Biochemist: What are the two sequences?

Structural biologist: The target is the ribonuclease P protein component from an Acidobacteriota bacterium: MKPQKLRNSKQFRRVYDHGKRFHAPYFSIFFLSNEEAVQRIGITVTRKIGSAVVRNRCKRRLREIIKQYFPAVTGDCEWEKIGLDMVINVRSSFIDSSFDELKKSFSKVVDRYYLSVFDEQQKKAVNEECE

The starting binder is a nanobody, numbered sequentially along its chain: QVQLQESGGGLVQPGGSLRLSCSASGSTSNIYTMGWYRQALGKQRELVANINIGGRINYIDSVKGRFTISRDNAKNMVYLQMNSLKPEDTAVYFCNAISLRRGYGFYTKRYWGQGTQVTVSS

The two are predicted to dock like this:
Amino acid sequence: MKPQKLRNSKQFRRVYDHGKRFHAPYFSIFFLSNEEAVQRIGITVTRKIGSAVVRNRCKRRLREIIKQYFPAVTGDCEWEKIGLDMVINVRSSFIDSSFDELKKSFSKVVDRYYLSVFDEQQKKAVNEECE
Amino acid sequence: QVQLQESGGGLVQPGGSLRLSCSASGSTSNIYTMGWYRQALGKQRELVANINIGGRINYIDSVKGRFTISRDNAKNMVYLQMNSLKPEDTAVYFCNAISLRRGYGFYTKRYWGQGTQVTVSS
């Protein structure tokens, strides 16, 4: 499933206001689960990071990492029913880091958040049958 | 790619005990959750207990305090110790495993055993 983009300031604000913030070596990510089983991603690269050329390179590399993280899946596998909105803030340490290291770090943080939501949904599924 | 084999079912008197075992084989490295479901005659399959690779456990309320789930990650085994058994626990018990794909999105695949009968009758 190809992720959608966060499109406007209202969507970004909702993630900042209600999401959980995770710090990683190369980026800071706010995560907010959603009820729509879709993946929405916003990228921020502030002027503190560098010139327009540097910022555009960071965006391009991060978009490729995101693309590789969300590949198309076929066969017996199913998409996890967890929807996520995330805002990714690039840190200066991102600029000179290798693609493989950035990809590994991104996957580790995002996998951990998905797992935490998955585990909570498994707990809630047991309890919701008491409604 | 993952095969699950249950054992330990049988006939037992009310108040008795049984220990179910489930062995996972095949492509087991991505298994995250293992657990037990049960299906009584004429009813839908229901979760009984699960345990993730980190040891986090969930039980349905009707078995709390009587059933204990445990897991041996090195042997790819999951166990269900069932104490103080009641006629209402009579069902076919199915082992379940959920594999997750790591580092490439969050996708799941569920695997099921063939089931083992547990009968609690005087």

All the complexes are models, so both structures and binding outcomes are computed, not measured.

Biochemist: Where does the nanobody sit?

Structural biologist: Its CDR3 lies across the target's helical Tyr114, Leu115 and Phe118 and loop residues Pro71, Trp79 and Ile82. CDR1 and CDR2 meet target Asp119, while the framework touches target Val126.

Biochemist: The first step swaps two CDR3 residues, F106Y and T108Y. What happens?

Structural biologist: Predicted affinity rises, and this becomes the incumbent, the design to beat. Phe106 only packed against the target; Tyr106 still meets target Tyr114 and Leu115 but also hydrogen-bonds to Asp111. Thr108 touched target Phe118, whereas Tyr108 also covers Glu80 and Ile82. The new residues pair backbones with target Ile82 and Glu80, respectively, which may anchor the loop. Neither swap can take sole credit.

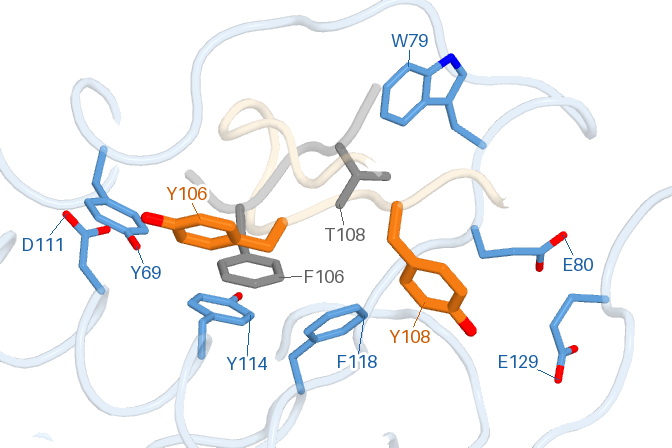
F106Y and T108Y near target Glu80, Asp111, Tyr114 and Phe118, with old side chains gray, new ones orange and target residues blue. Throughout, dashed lines are the polar contacts of just the one model drawn; some don't hold up in repeat predictions, and the text doesn't count them.

Biochemist: What about Y104W with G105S, also in CDR3?

Structural biologist: That scores far below the incumbent. Trp104 still lies against the target's N-terminus but loses tyrosine's hydrogen bond to the Lys2 backbone and its packing on Phe70. Ser105 touches target Gln39, where glycine only grazed Phe70 and Tyr114. Added bulk or lost flexibility may strain the loop.

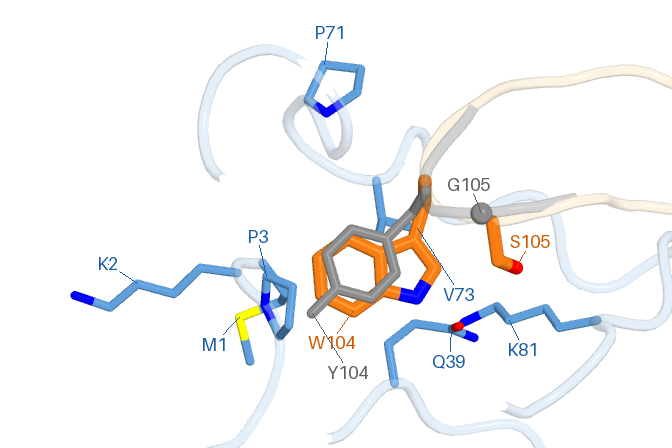
Y104W and G105S beside target Met1, Lys2, Gln39 and Val73.

Biochemist: And I98L, S99G, R101K and Y108L together in CDR3?

Structural biologist: Predicted affinity falls. Leu98 keeps target Phe118, Leu108 keeps tyrosine's partners, and Lys101 retains target Trp79 while adding a salt bridge to Asp76. However, Gly99 largely gives up serine's packing on Trp79, and binder Tyr32 loses target Leu115 and Asp119. Those losses may outweigh the new bridge.

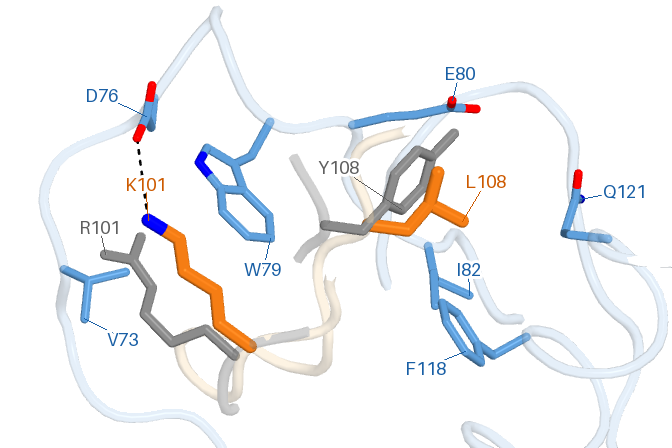
Y108L and R101K near target Asp76, Trp79, Glu80 and Phe118.

Biochemist: How do L100N and R110I fare in that loop?

Structural biologist: They score far below the incumbent. Leu100 packed on target Phe118, and Arg110 just brushed Gln122. The variant has no reliably placed complex, so I can't describe new contacts, though losing a hydrophobic residue beside Phe118 is a plausible cost.

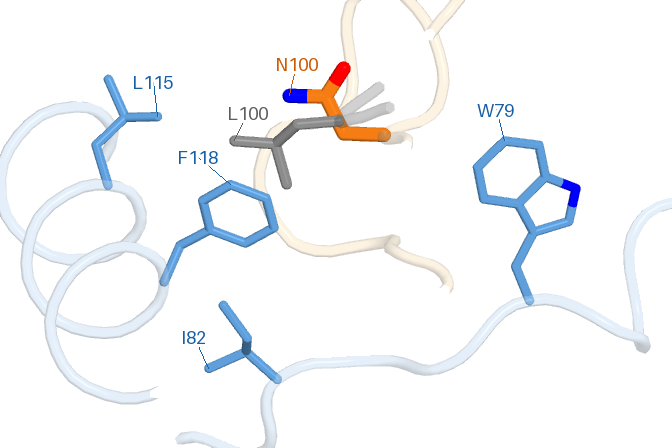
L100N near target Trp79, Ile82, Leu115 and Phe118.

Biochemist: What does L100E do alone?

Structural biologist: Predicted affinity falls sharply. Glu100 gives up leucine's packing on target Phe118 and hardly reaches Trp79 or Leu115. Binder Asn52 also loses its hydrogen bond to target Asp119. A carboxylate is costly to strip of water, so it probably suits this greasy patch poorly.

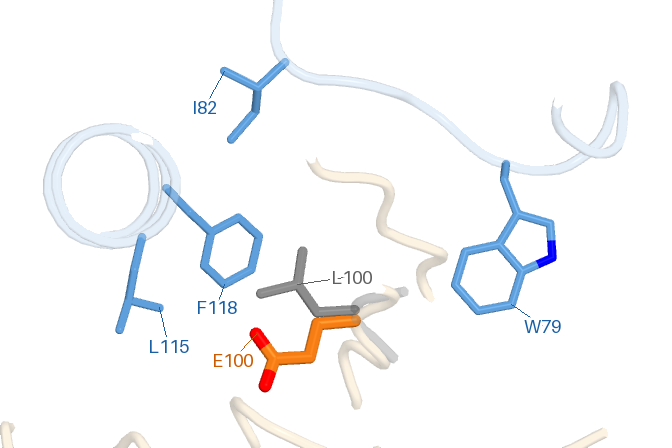
L100E near target Trp79, Leu115 and Phe118.

Biochemist: Next is Y104S, by itself.

Structural biologist: It scores above the incumbent and replaces it. Tyrosine spread over target Met1, Lys2, Gln39, Phe70 and Val73. Serine instead hydrogen-bonds to the target backbone at Met1 and Pro71 and packs on Phe70 and Pro71. A small hydroxyl side chain apparently fits closer to the backbone than a ring can.

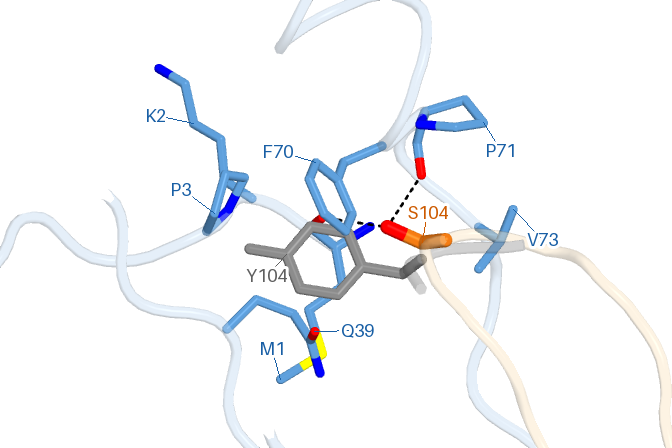
Y104S among target Met1, Lys2, Phe70 and Pro71.

Biochemist: What about Y32V, in CDR1?

Structural biologist: There is a large fall in predicted affinity. Valine retains target Phe118 but loses tyrosine's packing and hydrogen bond with Asp119, and binder Ser104 slips off target Pro71. Those losses may contribute, though they needn't mean that only tyrosine works here.

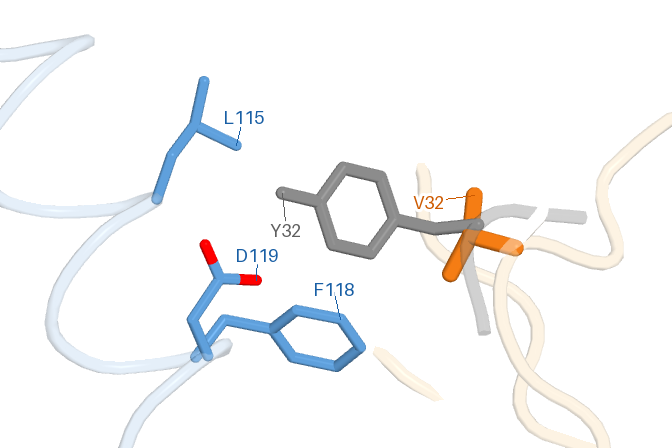
Y32V beside target Leu115, Phe118 and Asp119.

Biochemist: And T33S in CDR1 with S99F in CDR3?

Structural biologist: The pair scores below the incumbent. Ser33 hydrogen-bonds to target Gln122, where threonine packed. Phe99 meets target Trp79 just as serine did, so its ring finds no new partner. Binder Ser104 again loses target Pro71, but the contacts don't clearly explain the drop.

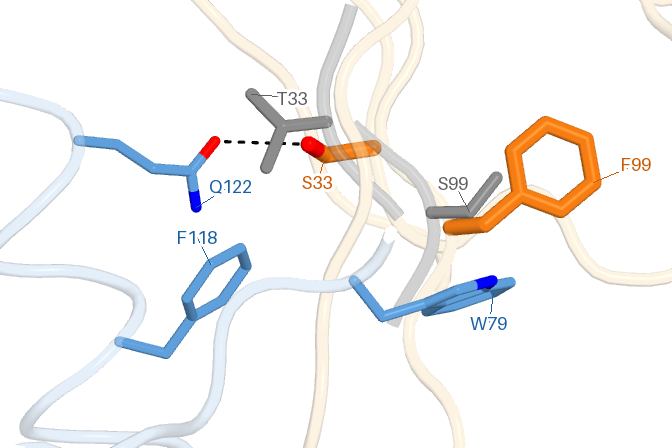
T33S and S99F near target Trp79, Phe118 and Gln122.

Biochemist: Suppose Y32N comes with S104D, G105I and Y107R?

Structural biologist: Predicted affinity falls a long way, and the nanobody shifts position. Asn32 loses target Asp119 and scarcely meets Phe118, while Asp104 holds none of serine's contacts. Ile105 presses on target Asp111, Tyr114 and Leu115, and Arg107 adds Val73 to tyrosine's partners, Trp79 and Lys81. Binder Ser99 and Arg101 both leave target Trp79. Bulk replacing glycine may displace the loop, though any of these swaps could contribute.

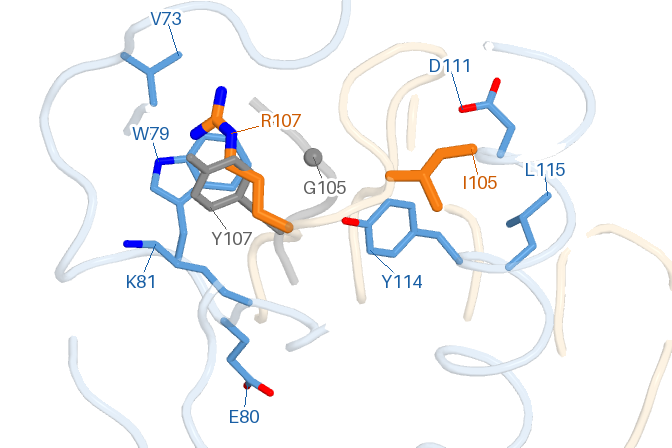
Y107R and G105I near target Trp79, Lys81, Asp111 and Tyr114.

Biochemist: What of Y32W, T33Y, R56K and S104T, spanning all the CDRs?

Structural biologist: That design scores below the incumbent. Trp32 keeps target Phe118, and Tyr33 takes over the hydrogen bond to Asp119. In CDR2, though, Lys56 loses arginine's salt bridge to that aspartate, and Asn52 loses its bond too. Thr104 keeps the hydrogen bond to target Pro71 but not to Met1. The thinner polar network may be responsible.

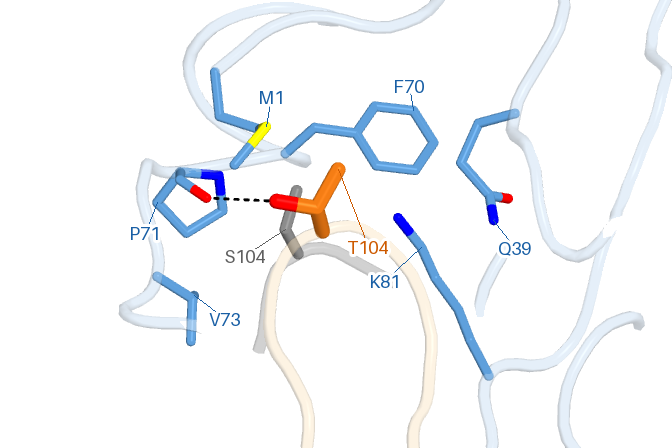
S104T beside target Met1, Phe70 and Pro71.

Biochemist: Does Y108F, in CDR3, make a difference?

Structural biologist: Predicted affinity holds about level, so Tyr108 stays. Phenylalanine keeps the backbone pairing with target Glu80 and the packing on Glu80, Ile82 and Phe118. The hydroxyl seems dispensable in this setting.

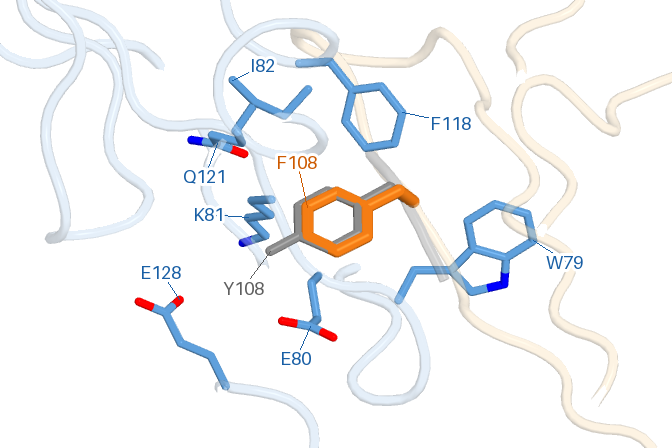
Y108F against target Glu80, Ile82 and Phe118.

Biochemist: How does S104D do without other swaps?

Structural biologist: It scores below serine. Aspartate still bonds to target Met1 and Pro71 and gains a salt bridge to Lys81, but it packs on Met1 and Val73 in place of Phe70 and Pro71. The bridge may not repay the cost of partly burying a charge.

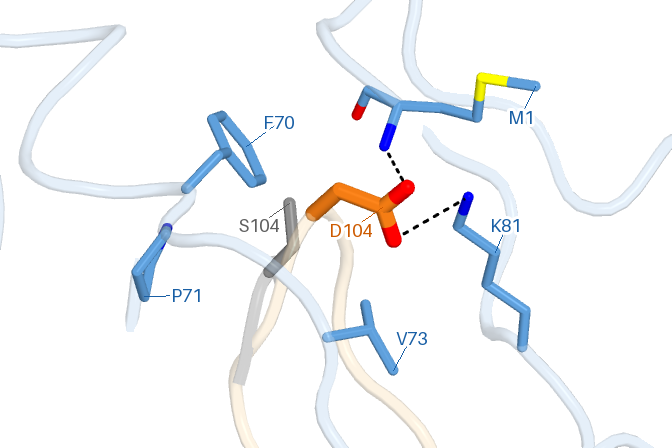
S104D among target Met1, Pro71, Val73 and Lys81.

Biochemist: And T33S with the CDR3 swap R102K?

Structural biologist: Predicted affinity falls. Ser33 again trades packing for a hydrogen bond with target Gln122. Lys102 preserves the salt bridge to target Asp111 and the packing on Tyr69, but loses the hydrogen bond to Tyr69's backbone. Arginine's branched tip may be better at serving both partners. Binder Asn52 also loses target Asp119.

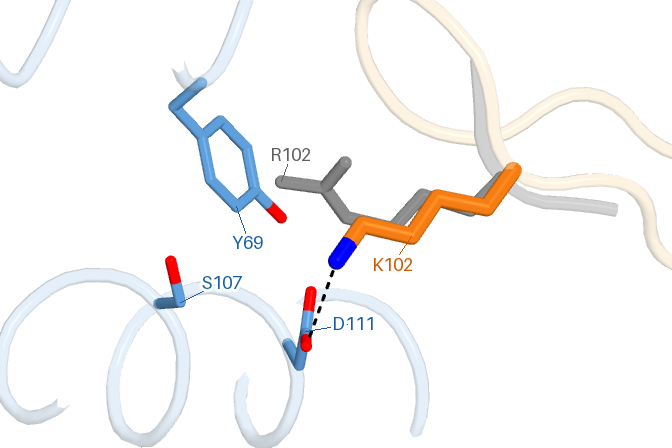
R102K near target Tyr69, Ser107 and Asp111.

Biochemist: What happens with R102A and G105N?

Structural biologist: They score far below the incumbent. Alanine abandons arginine's hold on target Tyr69 and Asp111. Unlike glycine, Asn105 packs on target Asp111 and Leu115 and bonds to the Asp111 backbone, but binder Ser104 loses Phe70 and its bond to Pro71. Either the missing arginine or a displaced loop could explain it.

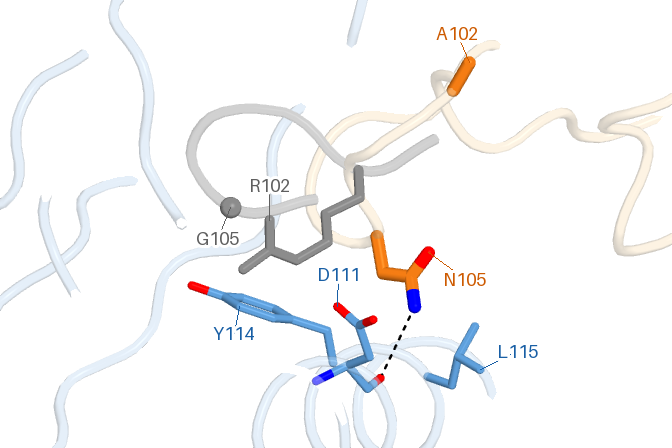
G105N and R102A near target Asp111, Tyr114 and Leu115, with the old binder laid onto the new pose.

Biochemist: What about Y32N and T33S in CDR1, with I98A and L100I in CDR3?

Structural biologist: Predicted affinity rises, making this the incumbent. Asn32 loses target Asp119 and Ser33 leaves Gln122, but all four new residues pack on Phe118, and Ala98 also reaches Gln122. Binder Tyr37, Arg45 and Arg110 gain hydrogen bonds to the target backbone at Gln122, Val126 and Gln121, respectively. Smaller side chains may let the nanobody settle closer. Y32N and T33S also appear in losing designs, so context probably matters, and no swap earns credit alone.

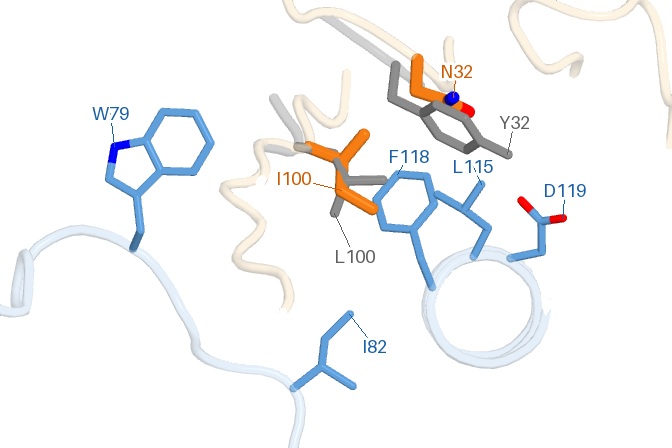
L100I and Y32N near target Leu115, Phe118 and Asp119.

Biochemist: Which design is best overall?

Structural biologist: That one, which scores far above the start and has a confidently modelled interface. It carries Y32N, T33S, I98A, L100I, Y104S, F106Y and T108Y: QVQLQESGGGLVQPGGSLRLSCSASGSTSNINSMGWYRQALGKQRELVANINIGGRINYIDSVKGRFTISRDNAKNMVYLQMNSLKPEDTAVYFCNAASIRRGSGYYYKRYWGQGTQVTVSS

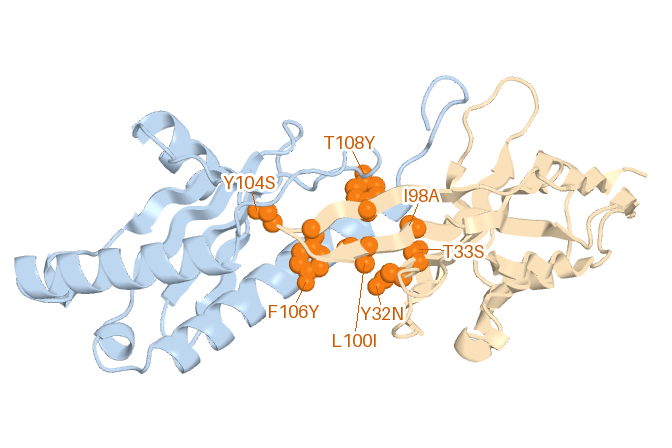
The final complex, with the target pale blue, the binder pale orange and side chains that differ from the start as orange spheres.

Biochemist: So what does this target want from a binder?

Structural biologist: The predictions favor hydrophobic cover around target Phe118, with leucine or isoleucine at binder position 100 and an aromatic ring at 108. Binder Tyr106 suits the spot beside target Asp111, Tyr114 and Leu115, and both 106 and 108 pair with the target backbone. Small, neutral serine is preferred at binder 104, next to glycine at 105. The best design keeps binder Arg102 for target Asp111 and Tyr69, and Arg56 for Asp119. Smaller residues at binder 32, 33 and 98 are favored as a set with Ile100.

The predictions disfavor glutamate at binder 100, aspartate at 104 and valine alone at 32. Replacing binder Gly105 or Arg102 also looks risky, although those swaps only appear alongside others.